# Mutations in a nanobody modelled against a tRNA methyltransferase

The target, tRNA1(Val) (adenine(37)-N6)-methyltransferase from Bacillota: MTNPILKDGERIDQLFSTDVKIIQNKEVFSYSIDSVLLSRFPKIPKKGLIVDLCSGNGAVGLFASTRTEAPITLVELQERLADMAQRSVTLNQLEDQVTVVNDDLKNLLDHTPRSQVDLILCNPPYFKATETSKKNLSEHYLLARHEITTNLEEICQVARHALKSNGRIAMVHRPDRFLDIIDTMRQYNLAPKRIQFIYPKMGREANMLLIEAIKDGSTDGLKILPPLFVHKKNGDYTDEIFEIYFGKKAESES

The starting nanobody: QVQLVESGGGVVQTGDSLMLSCTVSGHIPSSEVTGWFRQTPRKQREFVAAISWSGSLTIYGNSVKGRFTVSRDNAKNMVYLRMNSLKPEDTAVYFCAVLTWPLSEDGTYHPEEYWGQGTQVTVSS

The two are predicted to dock like this:
């Protein structure tokens, strides 16, 4: 597929701050703001090896690709989503930097060398599986969501094996899974080092969590970063979200 | 549902100014961003400018920075693009778009886009 064409229900979306274009489908998969936040949360190494686990249509890895020369491997279980990601790679002319792998994340070491990865990015599907048949058109989405409840341990196990010592994993997840994430990361010798809670607005409970851990890191020195609010009280995006989403070129002065 | 109507396009000379308007109607999320894009027949759509809902933040594409100004009047549900010092390279169909990331019941923000039909701007040399 050297000349990508859109399939039924697909459209091309673009983040304003970059020229990166991503194929989306509301019925199958579309990225969310958590993908944008994750792609910026860790320091992206300029060289080395980067892996995007549970990549979906490739949003996190593709957003990260503009900030590095490092090769990026996208790993996605569902063939339909991996195909969307591959066509997005072609659309952006990123074939020399970004590789799409349609496989189970448990098989990561078939595609990357053991203990050689500098950074793993993971936006796991964290919705509970739904058993309703009325959502058959969203089977790819439901399958990805079903894996969320069983795969945190698998993600951390794979990360332990693939990361170099002092390599990093960054993850976005729900705050109500916070203790499970901490416990599982520590079980696999991934030391949490940075945590940021994201809130809809002041006065509300957090609805997203960003966490970064270091393989073989010490168990102390955890930093809980300043909170990130998505909205002001008037409903506008906060200046911070606007700048993260649209880049540092945002002009706040008249 | 959200509807966008662009107006103010036309044929002008190099160096002229022109103001485009975008009327935004229907249910409008308070967290929206409104943007201007342009497209020629042989090129992909190019980002021109965007403005936050409150109007406090603006972003411009490099090819138009310093020449174009985006503004909005929320009382009239209007977004404007003032284009000064027009060049033949500015010839394109100009689209306005509303971009929003509503928070769904499952706690995630999914992007939604609404596009107008476009208005032609032609700059003669």
């Amino acid at each position: 597929m050297t000349n990508p064409i859109l399939k039924d229900g697909e459209r091309i979306d673009q983040l304003f701050s970059t020229d990166v274009k991503i194929i989306q489908n509301k019925e199958v998969f579309s990225y969310s703001i958590d993908s944008v936040l994750l792609s910026r949360f860790p320091k992206i190494p300029k060289k080395g090896l980067i892996v995007d686990l549970c990549s979906g249509n490739g949003a996190v890895g593709l957003f990260a690709s503009t900030r590095t020369e490092a090769p990026i491997t996208l790993v996605e279980l569902q063939e339909r989503l991996a195909d969307m990601a591959q066509r997005s790679v072609t659309l952006n002319q990123l074939e020399d930097q970004v590789t799409v792998v349609n496989d189970d994340l448990k098989n990561l070491l078939d595609h990357t060398p053991r203990s050689q990865v500098d950074l793993i990015l993971c936006n796991p599907p964290y919705f509970k599986a739904t058993e309703t048949s009325k959502k058959n058109l969203s089977e790819h989405y439901l399958l990805a969501r079903h894996e969320i409840t069983t795969n945190l341990e698998e993600i951390c196990q794979v990360a332990r094996h693939a990361l170099k010592s002092n390599g990093r994993i960054a993850m976005v997840h729900r705050p109500d899974r916070f203790l499970d994430i901490i416990d599982t990361m520590r079980q696999y010798n991934l030391a949490p080092k940075r945590i940021q809670f994201i809130y809809p607005k002041m006065g509300r409970e957090a609805n997203m969590l960003l966490i970064e851990a270091i393989k073989d890191g010490s168990t102390d020195g955890l930093k809980i970063l300043p909170p990130l609010f998505v909205h002001k009280k008037n409903g506008d995006y906060t200046d911070e979200i606007f700048e993260i989403y649209f880049g540092k070129k945002a002009e706040s002065e008249s | 549902q959200v509807q966008l109507v662009e107006s103010g396009g036309g044929v002008v000379q190099t160096g002229d100014s022109l103001m485009l308007s975008c009327t935004v109607s229907g249910h409008i999320p308070s967290s929206e961003v409104t943007g201007w894009f342009r497209q020629t027949p042989r090129k992909q759509r190019e980002f021109v400018a965007a403005i936050s809902w409150s109007g406090s933040l603006t972003i411009y594409g490099n090819s138009v920075k310093g020449r174009f100004t985006v503004s909005r009047d929320n009382a009239k549900n209007m977004v404007y693009l003032r284009m000064n010092s027009l060049k033949p390279e500015d010839t394109a169909v100009y689209f306005c778009a509303v971009l929003t990331w509503p928070l769904s019941e499952d706690g995630t923000y999914h992007p939604e886009e609404y596009w107008g039909q476009g208005t032609q701007v032609t700059v003669s040399s």

The site combined a helical surface bearing target Phe242, Tyr245 and Phe246, the adjoining loop around Asp236 and Tyr237, and a region around Ile33 and Tyr126. All three binder CDRs made contact, and framework residues lay against target Phe16. Numbering is sequential along each chain rather than by an antibody scheme. All structures and binding effects described here were computed, not measured.

Each mutant was built from and compared with the current lead, initially the starting nanobody. Mutated positions always belong to the binder.

## Serine 54 to tyrosine and threonine 108 to arginine

Ser54 in CDR2 hydrogen-bonded to target Asp236, and Thr108 in CDR3 rested against target Tyr126. Predicted binding increased, and the mutant became the current lead.

Tyr54 lay along target residues 234 to 236, keeping only the backbone hydrogen bond. Arg108 retained the Tyr126 contact, formed a salt bridge with target Asp34, and hydrogen-bonded to target Asn123 and the Pro124 backbone. A long, positive side chain plausibly suited these acceptors, although neither mutation was tested alone.

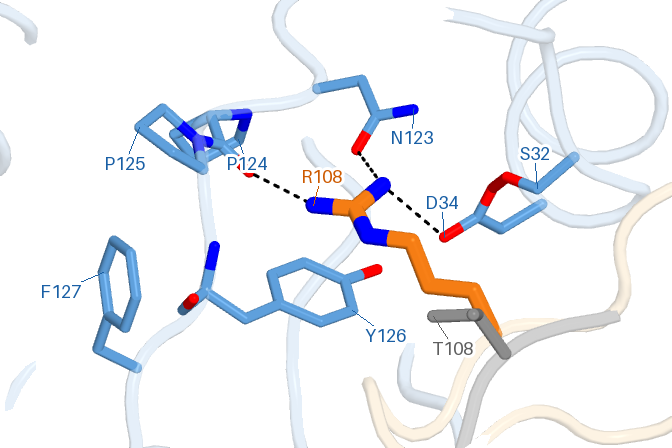
Threonine 108 to arginine beside target Asp34, Asn123 and Tyr126, with the old side chain gray, the new one orange and target residues blue. Only one of the repeated predictions is pictured each time, with dashes for its possible hydrogen bonds; the text follows the consensus of the predictions, so the two can differ.

## Serine 52 to histidine

Ser52 in CDR2 hydrogen-bonded to target Asp236. The mutant was predicted to bind more loosely than the current lead.

His52 reached target Phe242 and the Tyr237 backbone, but its bond to Asp236 disappeared, as did those from the backbones of binder Trp53 and Ser56. The larger ring probably disturbed the loop's fit.

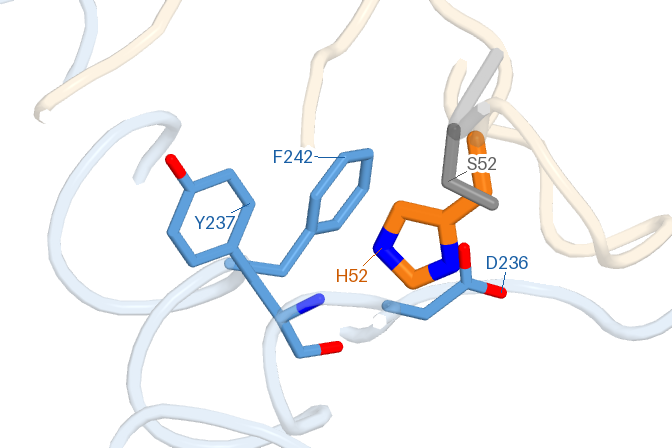
Serine 52 to histidine, with target Asp236, Tyr237 and Phe242.

## Histidine 110 to tyrosine and glutamate 113 to glutamine

In CDR3, His110 hydrogen-bonded to target Ser30 and Tyr31, while Glu113 sat near the similarly charged target Asp13. Together the mutations strengthened the modelled association, and both were carried forward.

Tyr110 traded the hydrogen bonds for packing against target Ser30 and Ser32, and Gln113 only grazed Asp13. Relief of charge repulsion was a plausible cause, but aromatic packing may also have contributed.

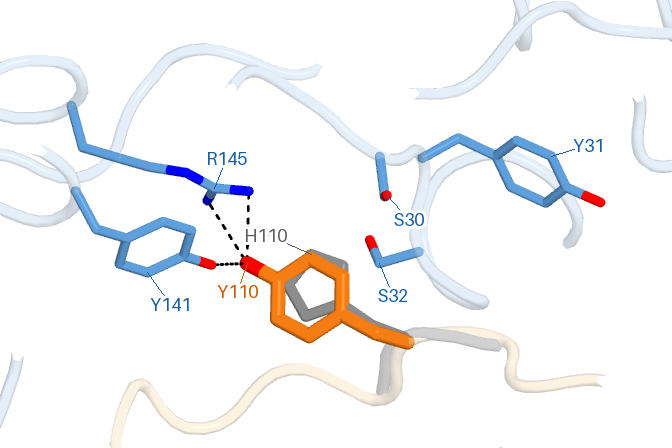
Histidine 110 to tyrosine, with target Ser30, Tyr31 and Ser32.

## Tyrosine 54 to serine, leucine 99 to phenylalanine and proline 111 to glutamine

Tyr54 lay along the target's Asp236 loop. In CDR3, Leu99 touched target Phe16, Tyr245 and Phe246, and Pro111 touched target Tyr31. This combination improved predicted binding and became the current lead.

Ser54 recovered its side-chain bond to Asp236, Phe99 met Phe16 and Phe246, and Gln111 made only light contact. Binder Trp101 also reached Phe246. Aromatic packing or the restored bond could have explained the gain, and tyrosine 54 was evidently dispensable.

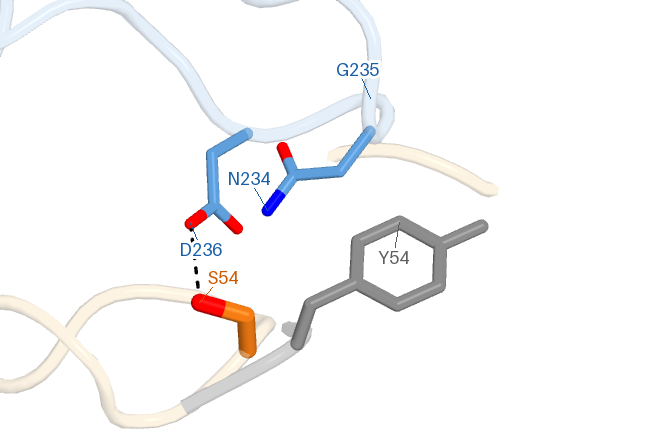
Tyrosine 54 to serine, with target Asn234, Gly235 and Asp236.

## Serine 54 to leucine, leucine 103 to tyrosine and arginine 108 to glutamate

Ser54 bonded to target Asp236, Leu103 in CDR3 brushed target Asn207, and Arg108 paired with target Asp34. The predicted effect was unfavorable.

The binder shifted. Leu54 kept only the backbone bond, Tyr103 made little contact, and Glu108 paired with target Lys128 instead. Reversing the charge near Asp34 probably cost more than the new salt bridge returned.

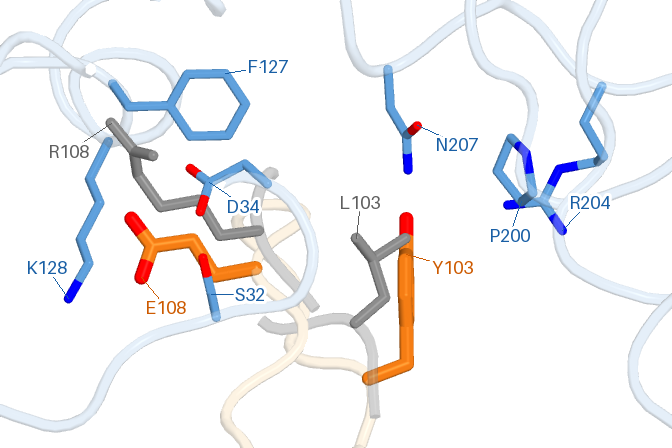
Arginine 108 to glutamate and leucine 103 to tyrosine, with target Asp34, Lys128 and Asn207.

## Valine 33 to methionine, arginine 108 to leucine and tyrosine 110 to valine

Val33 in CDR1 touched target Phe242 and Phe246, Arg108 held its polar network, and Tyr110 covered target Ser30 and Ser32. Computed binding decreased.

Met33 reached more target aromatics, but Leu108 and Val110 were left almost without partners, and binder Trp101 lost its bond to target Tyr245. The CDR3 losses probably outweighed any added packing.

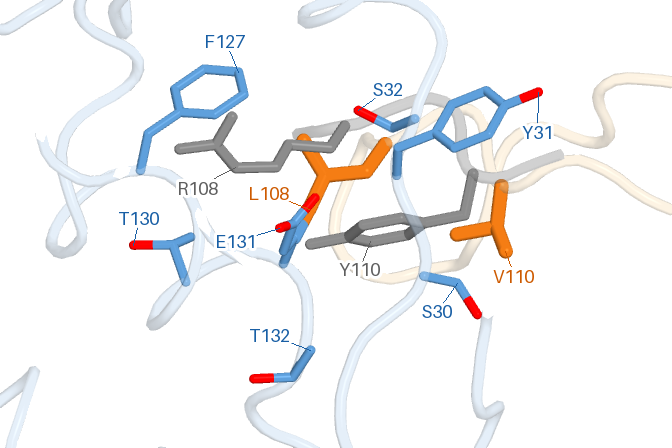
Arginine 108 to leucine and tyrosine 110 to valine, with target Ser30, Ser32 and Thr130.

## Aspartate 106 to glutamine and arginine 108 to lysine

Asp106 in CDR3 grazed target Tyr126, while Arg108 linked target Asp34, Asn123 and Pro124. The mutant was expected to be a looser binder than the current lead.

Gln106 remained peripheral. Lys108 kept the Asn123 bond but lost the salt bridge and the Pro124 bond. Positive charge alone therefore seemed insufficient, perhaps because arginine's branched tip can engage several acceptors at once.

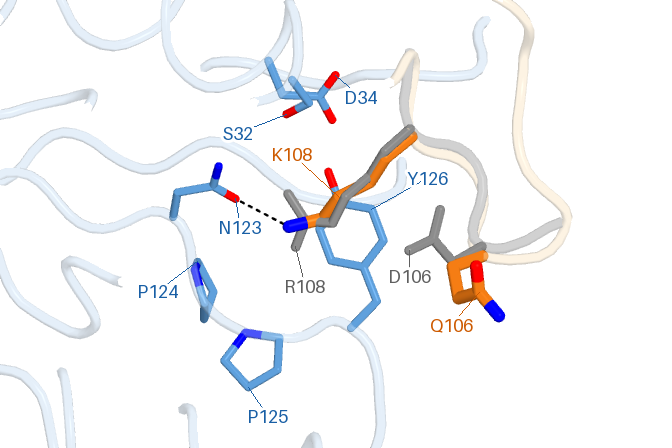
Arginine 108 to lysine and aspartate 106 to glutamine, with target Asp34, Asn123, Pro124 and Tyr126.

## Alanine 50 to tyrosine

Ala50 in CDR2 sat against target Phe242 and Phe246. Relative to the current lead, the mutation weakened the predicted association.

Tyr50 touched the same rings, while binder Phe47 lost target Phe246 and binder Leu57 lost target Asp239. The extra bulk apparently displaced neighbors from an already filled space.

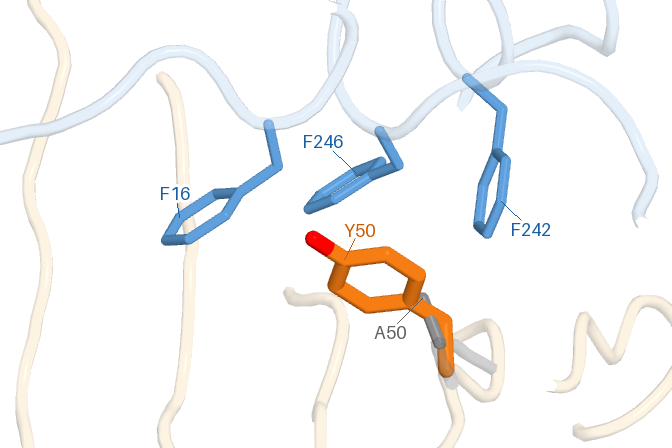
Alanine 50 to tyrosine, with target Phe16, Phe242 and Phe246.

## Leucine 57 to isoleucine, arginine 108 to threonine and glutamine 111 to proline

Leu57 in CDR2 lay against target Asp239 and Phe242, Arg108 paired with target Asp34, and Gln111 skimmed target Tyr31. These mutations reduced modelled binding.

Ile57 kept both contacts and Pro111 gained a backbone bond to target Arg11, but Thr108 made only glancing contacts. Loss of the arginine network was again the likeliest cause.

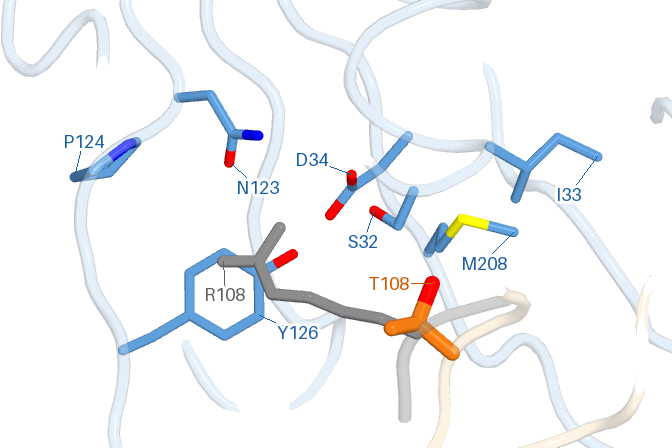
Arginine 108 to threonine, with target Asp34, Asn123, Pro124 and Tyr126.

## Tyrosine 109 to isoleucine

Tyr109 in CDR3 nestled among target Ile33, Asn207, Met208 and Val230, hydrogen-bonding to Asn207 and, backbone to backbone, to Ile33. The predicted effect was strongly unfavorable.

Ile109 retained only the Ile33 interactions. This single mutation suggested that hydrophobicity was not enough, and that the pocket needed tyrosine's reach and hydrogen bonding.

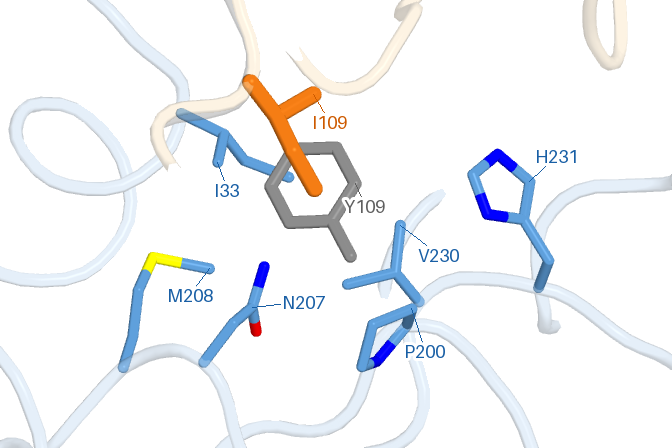
Tyrosine 109 to isoleucine, with target Ile33, Asn207, Met208 and Val230.

## Leucine 103 to isoleucine, glycine 107 to leucine and tyrosine 109 to lysine

Leu103 and Gly107 in CDR3 lightly touched target Asn207, and Tyr109 filled the adjacent pocket. Predicted binding fell sharply.

Ile103 met target His231, and Leu107 met target Arg174, Asn207 and Met208. Lys109, however, lost the pocket and even the backbone bond to target Ile33, probably because its charge suited the largely nonpolar surroundings poorly.

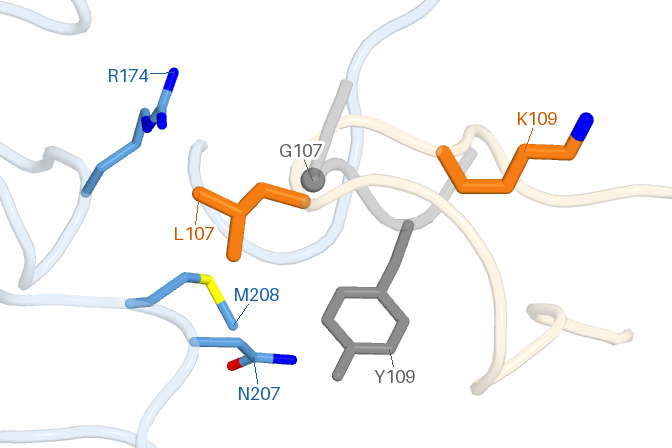
Tyrosine 109 to lysine and glycine 107 to leucine, with target Arg174, Asn207 and Met208 and the old binder overlaid on the new pose.

## Leucine 57 to glycine and aspartate 106 to isoleucine

Leu57 covered target Asp239 and Phe242, while Asp106 lay at the edge of target Tyr126. The mutant was predicted to bind less tightly than the current lead.

Gly57 made no lasting contact, and Ile106 found target Phe127. That addition may have failed to offset the lost packing on the helix.

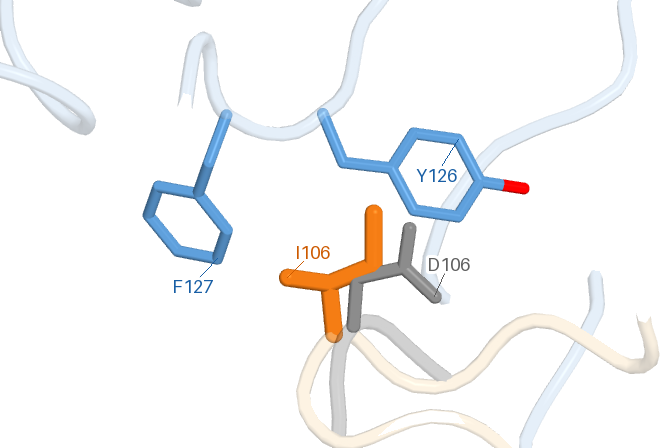
Aspartate 106 to isoleucine, with target Tyr126 and Phe127.

## Arginine 108 to proline and tyrosine 109 to tryptophan

Arg108 bridged to target Asp34, and Tyr109 occupied the pocket beside target Ile33. The pair greatly weakened the computed association.

The binder shifted and Pro108 lost the polar network. Trp109 kept the pocket contacts and backbone bond but lacked the hydrogen bond to target Asn207. Proline's rigidity, tryptophan's bulk or the missing bonds could each have contributed.

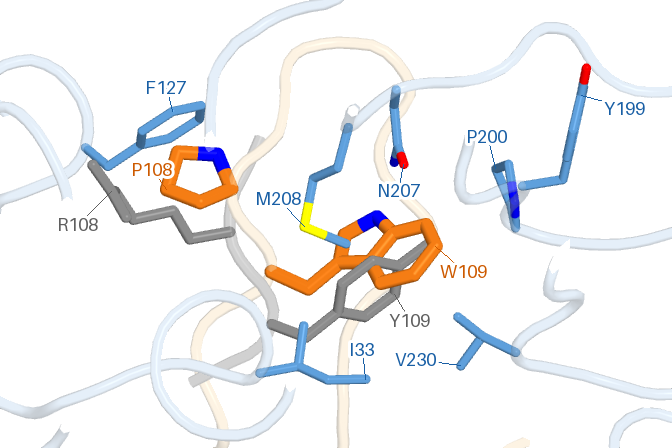
Tyrosine 109 to tryptophan and arginine 108 to proline, with target Ile33, Asn207, Met208 and Val230.

## Tryptophan 53 to arginine

Trp53 in CDR2 bonded to target Asp236 through its backbone. The mutation improved predicted binding and was carried forward.

Arg53 only brushed Asp236, forming no salt bridge. Elsewhere, binder Ser52 regained its bond to Asp236, binder Phe37 reached target Phe246, and the backbone of binder Arg45 bonded to target Gln14. The benefit may thus have been indirect.

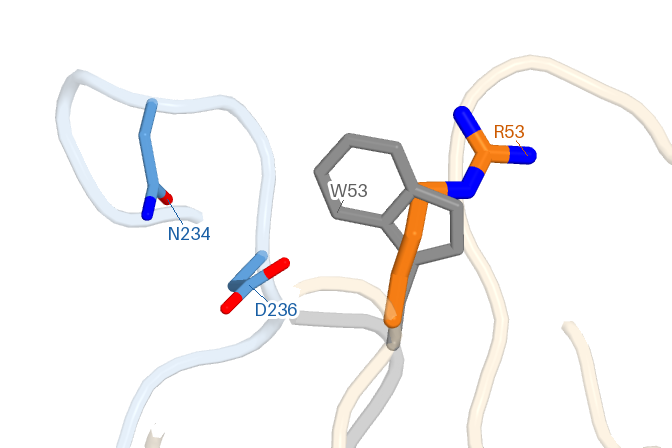
Tryptophan 53 to arginine, with target Asn234 and Asp236.

## Leucine 57 to isoleucine and proline 102 to leucine

Leu57 contacted target Asp239 and Phe242, and Pro102 in CDR3 grazed target Tyr237. The modelled effect on binding was unfavorable.

Ile57 kept only Phe242, Leu102 had no steady partner, and framework contacts with target Gln14, Phe16 and Phe246 were lost. Proline may have helped shape CDR3, but the two mutations were not separated.

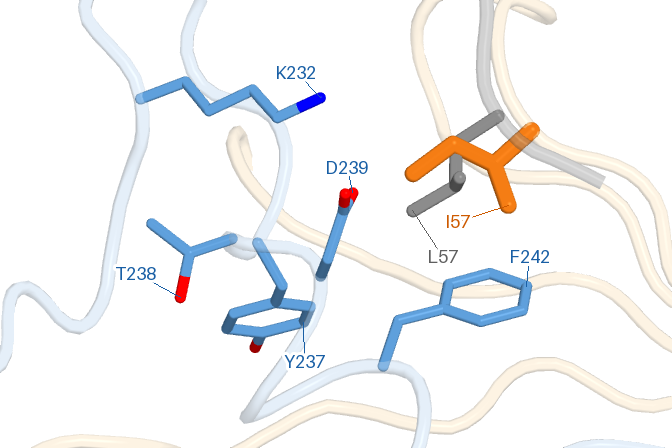
Leucine 57 to isoleucine, with target Asp239 and Phe242.

## Serine 56 to aspartate, serine 104 to glycine and glutamate 112 to serine

Ser56 in CDR2 lightly touched target Lys232 and Asp236. In CDR3, Ser104 had no steady contact and Glu112 grazed target Lys26. Predicted binding increased, and the mutant became the current lead.

Asp56 placed a like charge near Asp236, and Gly104 and Ser112 stayed clear of the target. Binder Tyr110 gained target Tyr31, but the contacts did not otherwise explain the result.

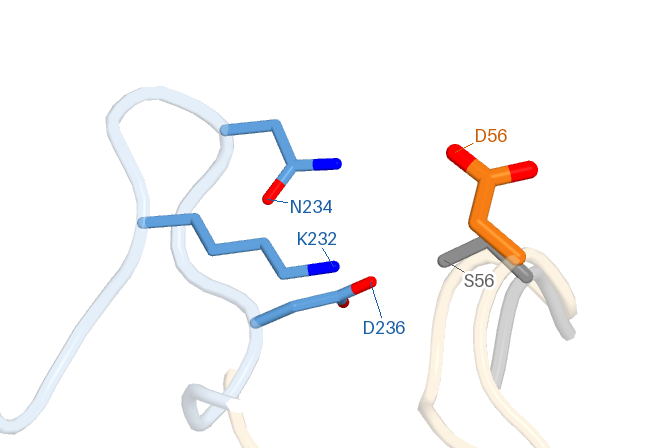
Serine 56 to aspartate, with target Lys232, Asn234 and Asp236.

## The resulting design

That mutant was the best overall, with a confidently modelled interface and far better predicted binding than the start. It carried Arg53, Asp56, Phe99, Gly104, Arg108, Tyr110, Gln111, Ser112 and Gln113.

Its sequence: QVQLVESGGGVVQTGDSLMLSCTVSGHIPSSEVTGWFRQTPRKQREFVAAISRSGDLTIYGNSVKGRFTVSRDNAKNMVYLRMNSLKPEDTAVYFCAVFTWPLGEDGRYYQSQYWGQGTQVTVSS

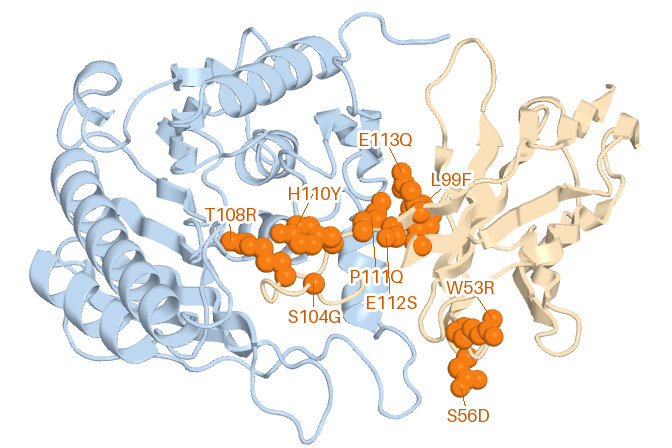
The final complex, with the target pale blue, the binder pale orange and side chains differing from the start as orange spheres.

## What the predictions favored for this target

The predictions most clearly favored tyrosine at binder position 109, filling the pocket of target Ile33, Met208 and Val230 and bonding to Asn207. They also favored arginine at 108, facing target Asp34, Asn123 and Pro124. Every mutant that replaced this arginine fared worse, although each carried other mutations.

The target's aromatic surface, from Phe16 to Tyr237, Phe242, Tyr245 and Phe246, suited hydrophobic partners, including binder Phe37, Phe47, Leu57, Phe99 and the never-varied Trp101. Small hydrogen-bonding serines at 52 and 54 suited target Asp236. Arginine was preferred to tryptophan at 53, and tyrosine at 110 with neutral glutamine at 113 was favored as a pair.

The predictions argued against bulk at 50 and 52, against replacing Arg108 or Tyr109, and against trading those two residues' interactions for extra peripheral packing.